Nanobody substitutions against a bacterial inorganic pyrophosphatase domain-containing protein

The target is a bacterial inorganic pyrophosphatase domain-containing protein: MNDYNEEFWDALDELVKTSEIVVDRPKGSIHPRFPDFIYRLDYGYLRGTSSMDGAGIDVWVGSGKKTVDAIMCIVDLMKRDSEIKILIGCTEEEKMEVYKTHNETQYMKGVLIRR

The starting nanobody, numbered sequentially along its chain: QVQLVESGGGLVQPGGSLRLSCVASGFSVSSNPLINVGWFRQAPGKEREGLSRISGSSSGTTSYSDSVKGRFTISRDNAKNTVYLQMNSLKPEDTAVYYCARVIFNPFSEELLYYWGQGTQVTVSS

Predicted starting complex, target first:
């Protein structure tokens, strides 16, 4: 069985390189309906891509060099779907913040996969 | 097992006051900003209406609908795991079954998941 791991990460690099990153929830911003929830990193999407809900593929953007560092693989029991979110420029501390954020309730769980 | 039990309803004259209680079990009312408790009401022949909400964060941020703002106050007692609705200046149009609910917010899909109590009747009549 061939391990295509390097080719997978190269494909993510290409997807990110050829897409516009749109940050619509800046680090420190609050959600207007639930203001006690705070976005711990820049959160947004890749314009021109599609995910399960038809919106662009979601990204977390950290404070480091803007390279693809990891993904989160997420099961959402409220939406009844699964998806990936791409981590770009995330330090190890920032990766752990993203991991924690996607594991806050029993209705969303995620695993962090480092490059 | 999640459970919410409302109490404190009854018959009251216009201009009067009531305090509703919502005793929660199976979750904490004060430990998670994504898990909130809200008060709702449903009058006969009408849709269920949101009245007030208190966040499960340590700060306990509150919100109110325009229909009750200034007359109703939401609060909580963390030691008793209980949320209250103080209702003042009651009017006949406040007559309804009042419900508390656990409201879970998914900030990534913006979906809500409700777990409802059984309700308590409030009747405002002379």

All structures and outcomes here are computed predictions that have not been checked by measurement.

Q: What does Glu110Gly, in the binder's CDR3 loop, do?

A: Predicted binding is essentially unchanged, and the starting design remains the running best. Glutamate forms a salt bridge with target Arg25 and a hydrogen bond to His31. Glycine gives these up but bonds through its backbone to target Arg33, which may compensate.

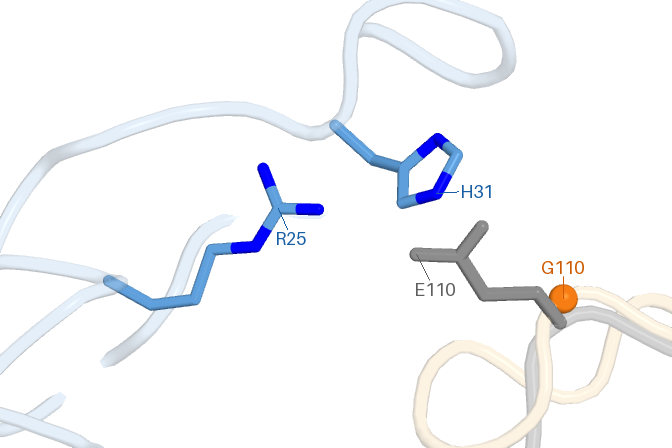
Glu110Gly beside target Arg25 and His31, with the old side chain in gray, the new residue in orange and target residues in blue. Throughout, dashed lines are the polar contacts of just the one model drawn; only those that persist from model to model count as bonds in the text.

Q: How does Tyr114Asp, further along CDR3, fare?

A: Computed binding goes up, and this mutant becomes the running best. Tyrosine has no stable contact, whereas aspartate lies against target Tyr107 and hydrogen-bonds to it, plausibly because a carboxylate suits a phenolic hydroxyl. Contacts shift elsewhere too: binder Ile104 and Leu112 reach target Met78, while binder Arg53 loses its bond to the backbone of target Arg33.

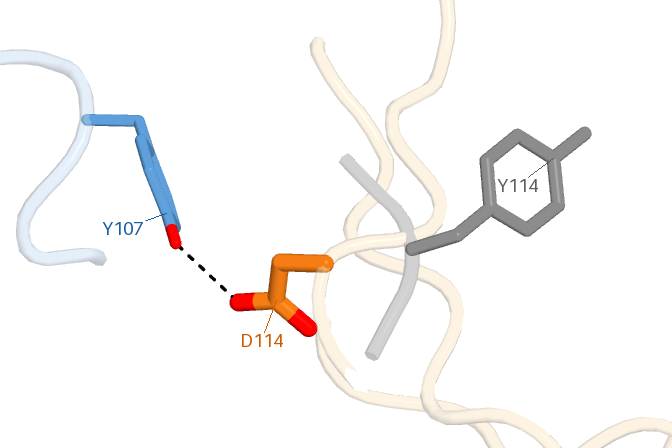
Tyr114Asp beside target Tyr107, with the old binder laid onto the new pose.

Q: What about Ile104Val with Leu112Glu, both in CDR3?

A: The pair is predicted to weaken binding. Valine keeps isoleucine's contacts with target Met78, Thr105 and Tyr107. Glutamate trades leucine's packing against target Met78 and Tyr107 for a salt bridge to Arg33, and binder Asp114 loses its hold on target Tyr107. The salt bridge apparently cannot cover these losses.

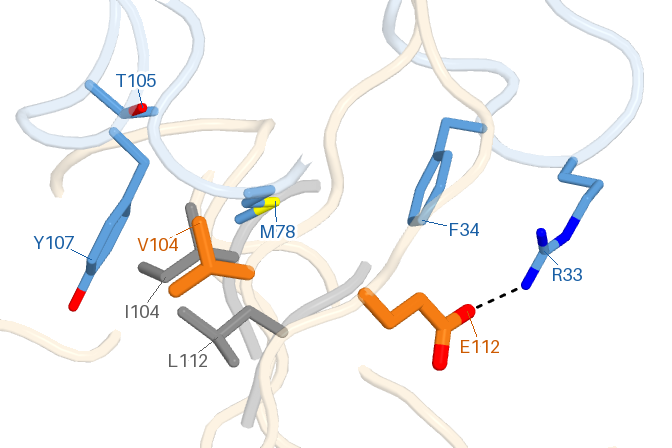
Ile104Val and Leu112Glu among target Arg33, Met78, Thr105 and Tyr107.

Q: What happens when Glu110Gly is paired with Leu113Val in CDR3?

A: Predicted binding is improved, and both substitutions join the running best. Glu110 by now only grazes the target, as does its replacement, and neither residue at binder position 113 makes a lasting contact. Binder Ser109 gains a hydrogen bond to target Asp76, suggesting that the loop settles differently, though neither substitution can take the credit alone.

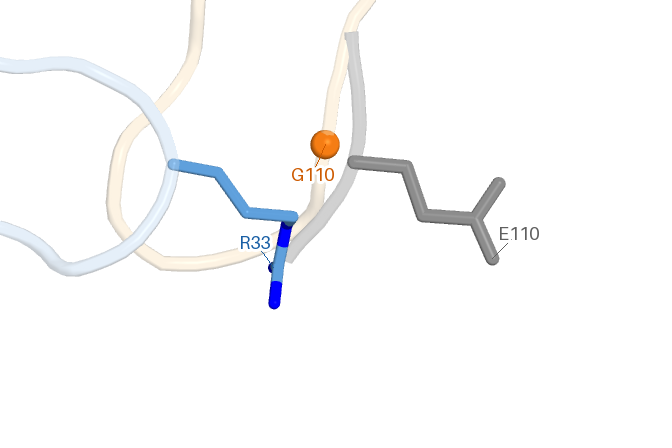
Glu110Gly near target Arg33.

Q: How do the CDR3 substitutions Ser109Gln and Glu111Met do together?

A: This mutant is predicted to bind worse. Glutamine retains serine's hydrogen bond to target Asp76 and reaches Met78, Tyr107 and Met108, while methionine gives up glutamate's contact with target Phe34. Binder Asn106 loses both target Asp76 and Met78, perhaps displaced by the longer glutamine.

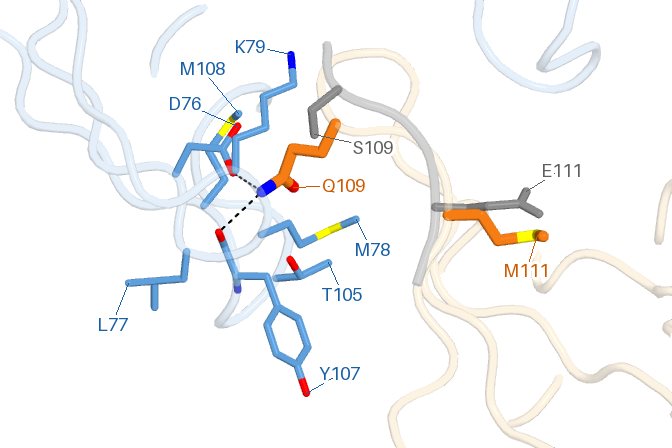
Ser109Gln and Glu111Met with target Asp76, Met78, Lys79, Tyr107 and Met108.

Q: What is the effect of Thr61Asn in CDR2?

A: It is predicted to be tolerated, without displacing the running best. Both small polar side chains hydrogen-bond to target Asp36, which probably explains their similar showing.

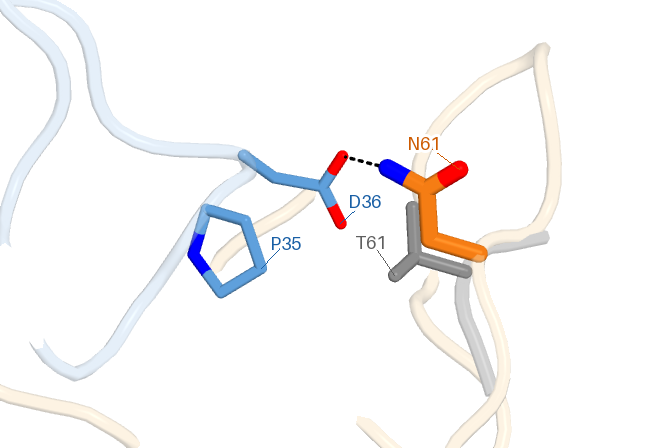
Thr61Asn beside target Pro35 and Asp36.

Q: What comes of Phe108Ser in CDR3?

A: Computed binding goes down. Phenylalanine nestles among target Tyr43, Trp60, Thr101, His102 and Met108, whereas serine only brushes its surroundings. A small hydroxyl side chain seems a poor filler for this largely aromatic pocket.

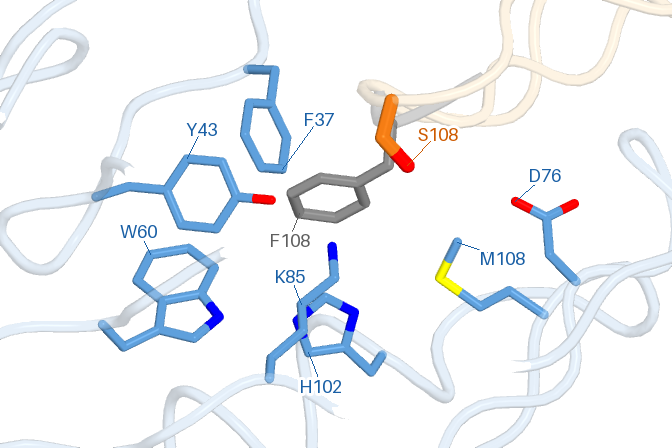
Phe108Ser among target Phe37, Tyr43, Trp60, His102 and Met108.

Q: What does Leu112Glu do on its own?

A: Predicted binding is reduced. Leucine rests against target Met78 and Tyr107, and glutamate keeps only Met78. Together with the earlier double mutant, this suggests that the patch prefers a nonpolar partner to a charged one.

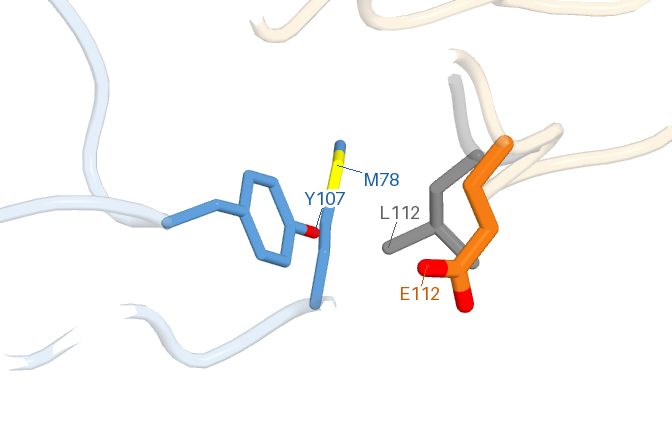
Leu112Glu beside target Met78 and Tyr107.

Q: And Ser55Tyr in CDR2 with Ser109Thr in CDR3?

A: The combination is predicted to be damaging. Tyrosine leans on target Phe34 and Pro35 but forfeits serine's hydrogen bond to Asp36. Threonine preserves the contacts with target Asp76 and Lys79 and adds Met78. The missing bond is the likelier cause, although this mutant cannot separate the two substitutions.

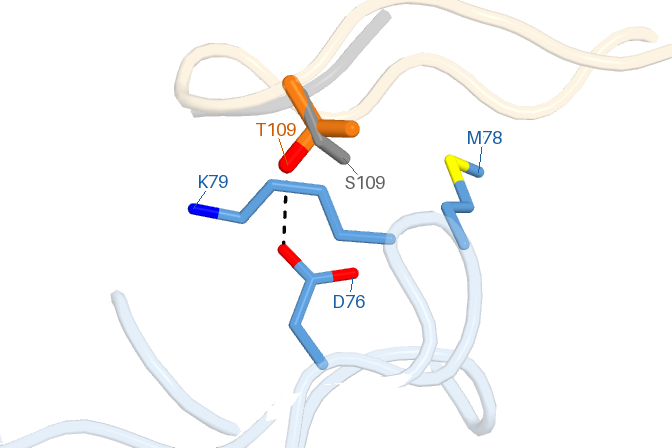
Ser109Thr with target Asp76, Met78 and Lys79.

Q: How does Phe105Leu in CDR3 compare?

A: It is predicted to strengthen binding and is carried into the running best. Phenylalanine touches target His31, Phe34 and Phe37, while leucine touches only Phe34. The contacts do not explain the gain, though a smaller hydrophobic side chain may fit more easily among these rings.

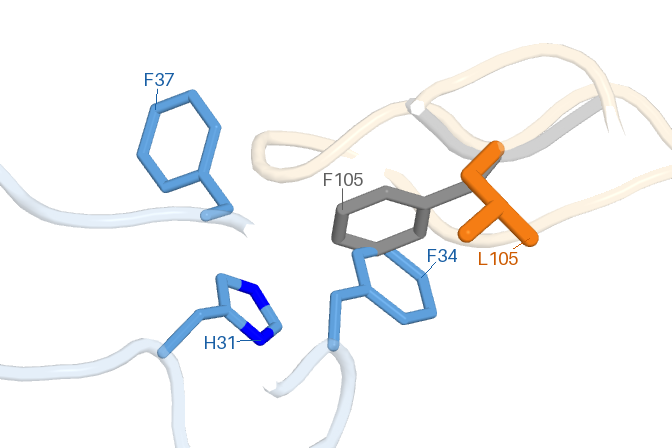
Phe105Leu beside target His31, Phe34 and Phe37.

Q: What follows from Ile35His in CDR1 plus Ile104Trp in CDR3?

A: Computed binding goes down sharply. Binder position 35 has little contact either way. Tryptophan stays against target Thr105 and Tyr107, even hydrogen-bonding to the threonine, but leaves Met78. Hydrogen bonds from binder Asn32 to target Glu104 and from binder Asn106 to target Asp76 disappear. The bulky ring may push its neighbors away, or histidine may disturb CDR1.

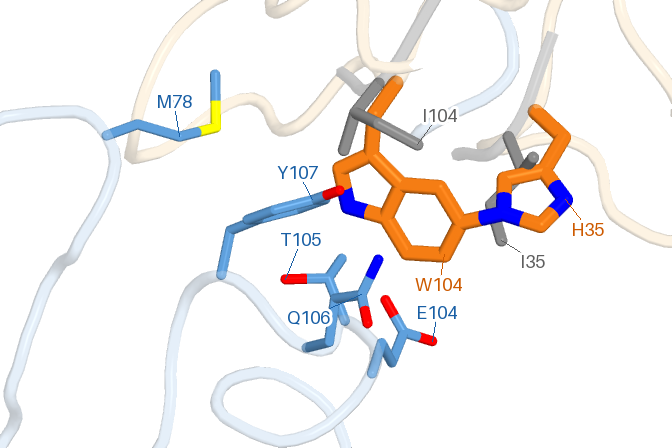
Ile104Trp and Ile35His near target Met78, Glu104, Thr105 and Tyr107.

Q: What about Ile104Met alone?

A: Predicted binding is about the same, so the running best keeps isoleucine. Methionine holds on to target Thr105 and Tyr107 without Met78, suggesting that a flexible aliphatic chain suffices and that this particular Met78 contact is dispensable.

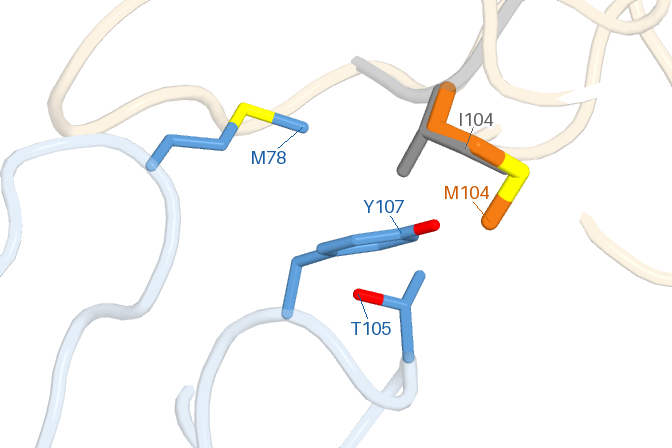
Ile104Met with target Met78, Thr105 and Tyr107.

Q: What does Ser59Arg do in CDR2?

A: Computed binding holds roughly level, and the running best stands. Serine only skims target Asp36, and arginine finds no steady partner, so the added positive charge yields no lasting salt bridge.

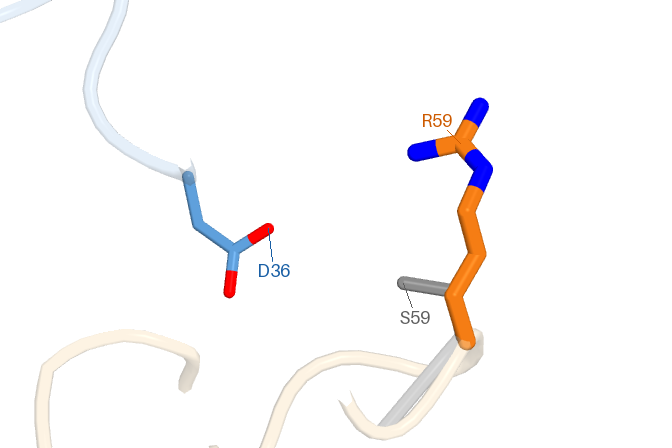
Ser59Arg near target Asp36.

Q: How does Ser57Gly in CDR2 fare alongside Ser109Ile in CDR3?

A: This mutant is predicted to bind far worse. Both hydroxyls go, taking with them Ser57's hydrogen bond to target Asp36 and Ser109's to target Asp76. Isoleucine instead meets target Thr105, Tyr107 and Met108, while binder Asn32 and Leu34 let go of target Glu104. Removing donors from both aspartates is probably costly, but each substitution's share is unknown.

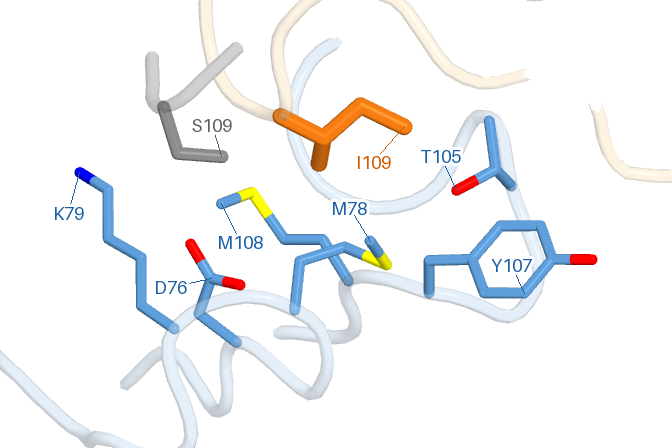
Ser109Ile among target Asp76, Lys79, Thr105, Tyr107 and Met108.

Q: What happens with the adjacent CDR3 substitutions Pro107Tyr and Phe108Ser?

A: Predicted binding is greatly reduced. The new tyrosine keeps proline's backbone bond to target His31 and its contact with Phe37, but exchanges Phe34 for Thr101. Serine vacates the aromatic pocket and bonds to target Asp76, which binder Ser109 releases. Losing proline's rigidity may compound the cost of the emptied pocket.

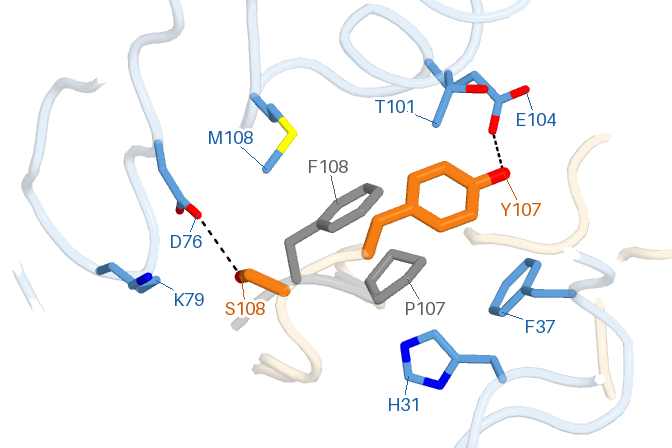
Pro107Tyr and Phe108Ser with target His31, Phe37, Asp76 and Thr101.

Q: What does Asp114Tyr, which restores the starting CDR3 residue, do?

A: It is predicted to be severely damaging. The hydrogen bond and packing with target Tyr107 vanish, and tyrosine makes no stable contact in their place. Binder Pro107 also loses target His31 and Phe34, suggesting that Asp114 helps position the whole loop.

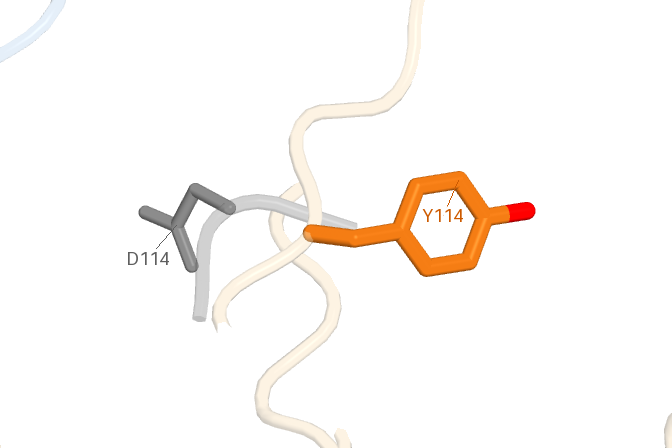
Asp114Tyr, with the old binder laid onto the new pose and no target residue close enough to draw.

Q: What is the effect of Ser55Phe in CDR2?

A: Computed binding goes down. Phenylalanine rests on target Pro35 but cannot supply serine's hydrogen bond to Asp36. As with tyrosine here, ring packing appears to be a poor exchange for that bond.

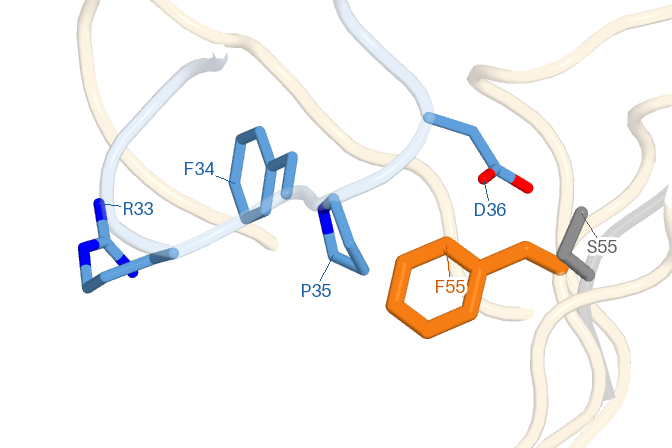
Ser55Phe beside target Arg33, Phe34, Pro35 and Asp36.

The best design overall carries Phe105Leu, Glu110Gly, Leu113Val and Tyr114Asp. It is predicted to bind far better than the start, with a confidently modelled interface.

Its sequence is: QVQLVESGGGLVQPGGSLRLSCVASGFSVSSNPLINVGWFRQAPGKEREGLSRISGSSSGTTSYSDSVKGRFTISRDNAKNTVYLQMNSLKPEDTAVYYCARVILNPFSGELVDYWGQGTQVTVSS

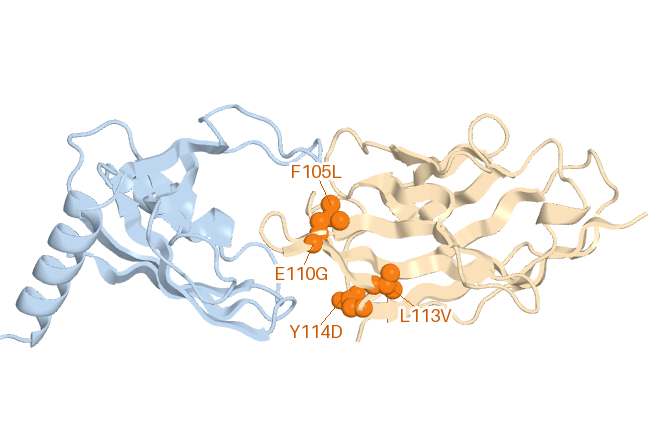
The final complex, with the target in pale blue, the binder in pale orange and side chains that differ from the start as orange spheres.

The predictions favor a binder whose CDR3 carries most of the interface. They favor an aromatic ring at position 108 for the pocket around target Tyr43 and Trp60, and aspartate at 114 to hydrogen-bond with target Tyr107. Aliphatic residues suit the nearby surfaces: leucine at 112 against target Met78 and Tyr107, isoleucine or methionine at 104 against target Thr105 and Tyr107, and leucine at 105 against target Phe34.

The target's aspartates appear to prefer small hydrogen-bond donors. Binder Ser55, Ser57 and Thr61 (or asparagine there) serve target Asp36, while binder Asn106 and Ser109 serve target Asp76. In CDR1, Asn32 and Leu34 hold the edge at target Glu104. Binder position 59 tolerates arginine, and 110 tolerates glycine.

For predicted binding, the binder substitutions to avoid are serine at 108, tyrosine at 114, glutamate at 112 and an aromatic ring at 55. Tryptophan at 104 and replacements of Ser57, Pro107 or Ser109 also look unfavorable, although that evidence comes only from double mutants.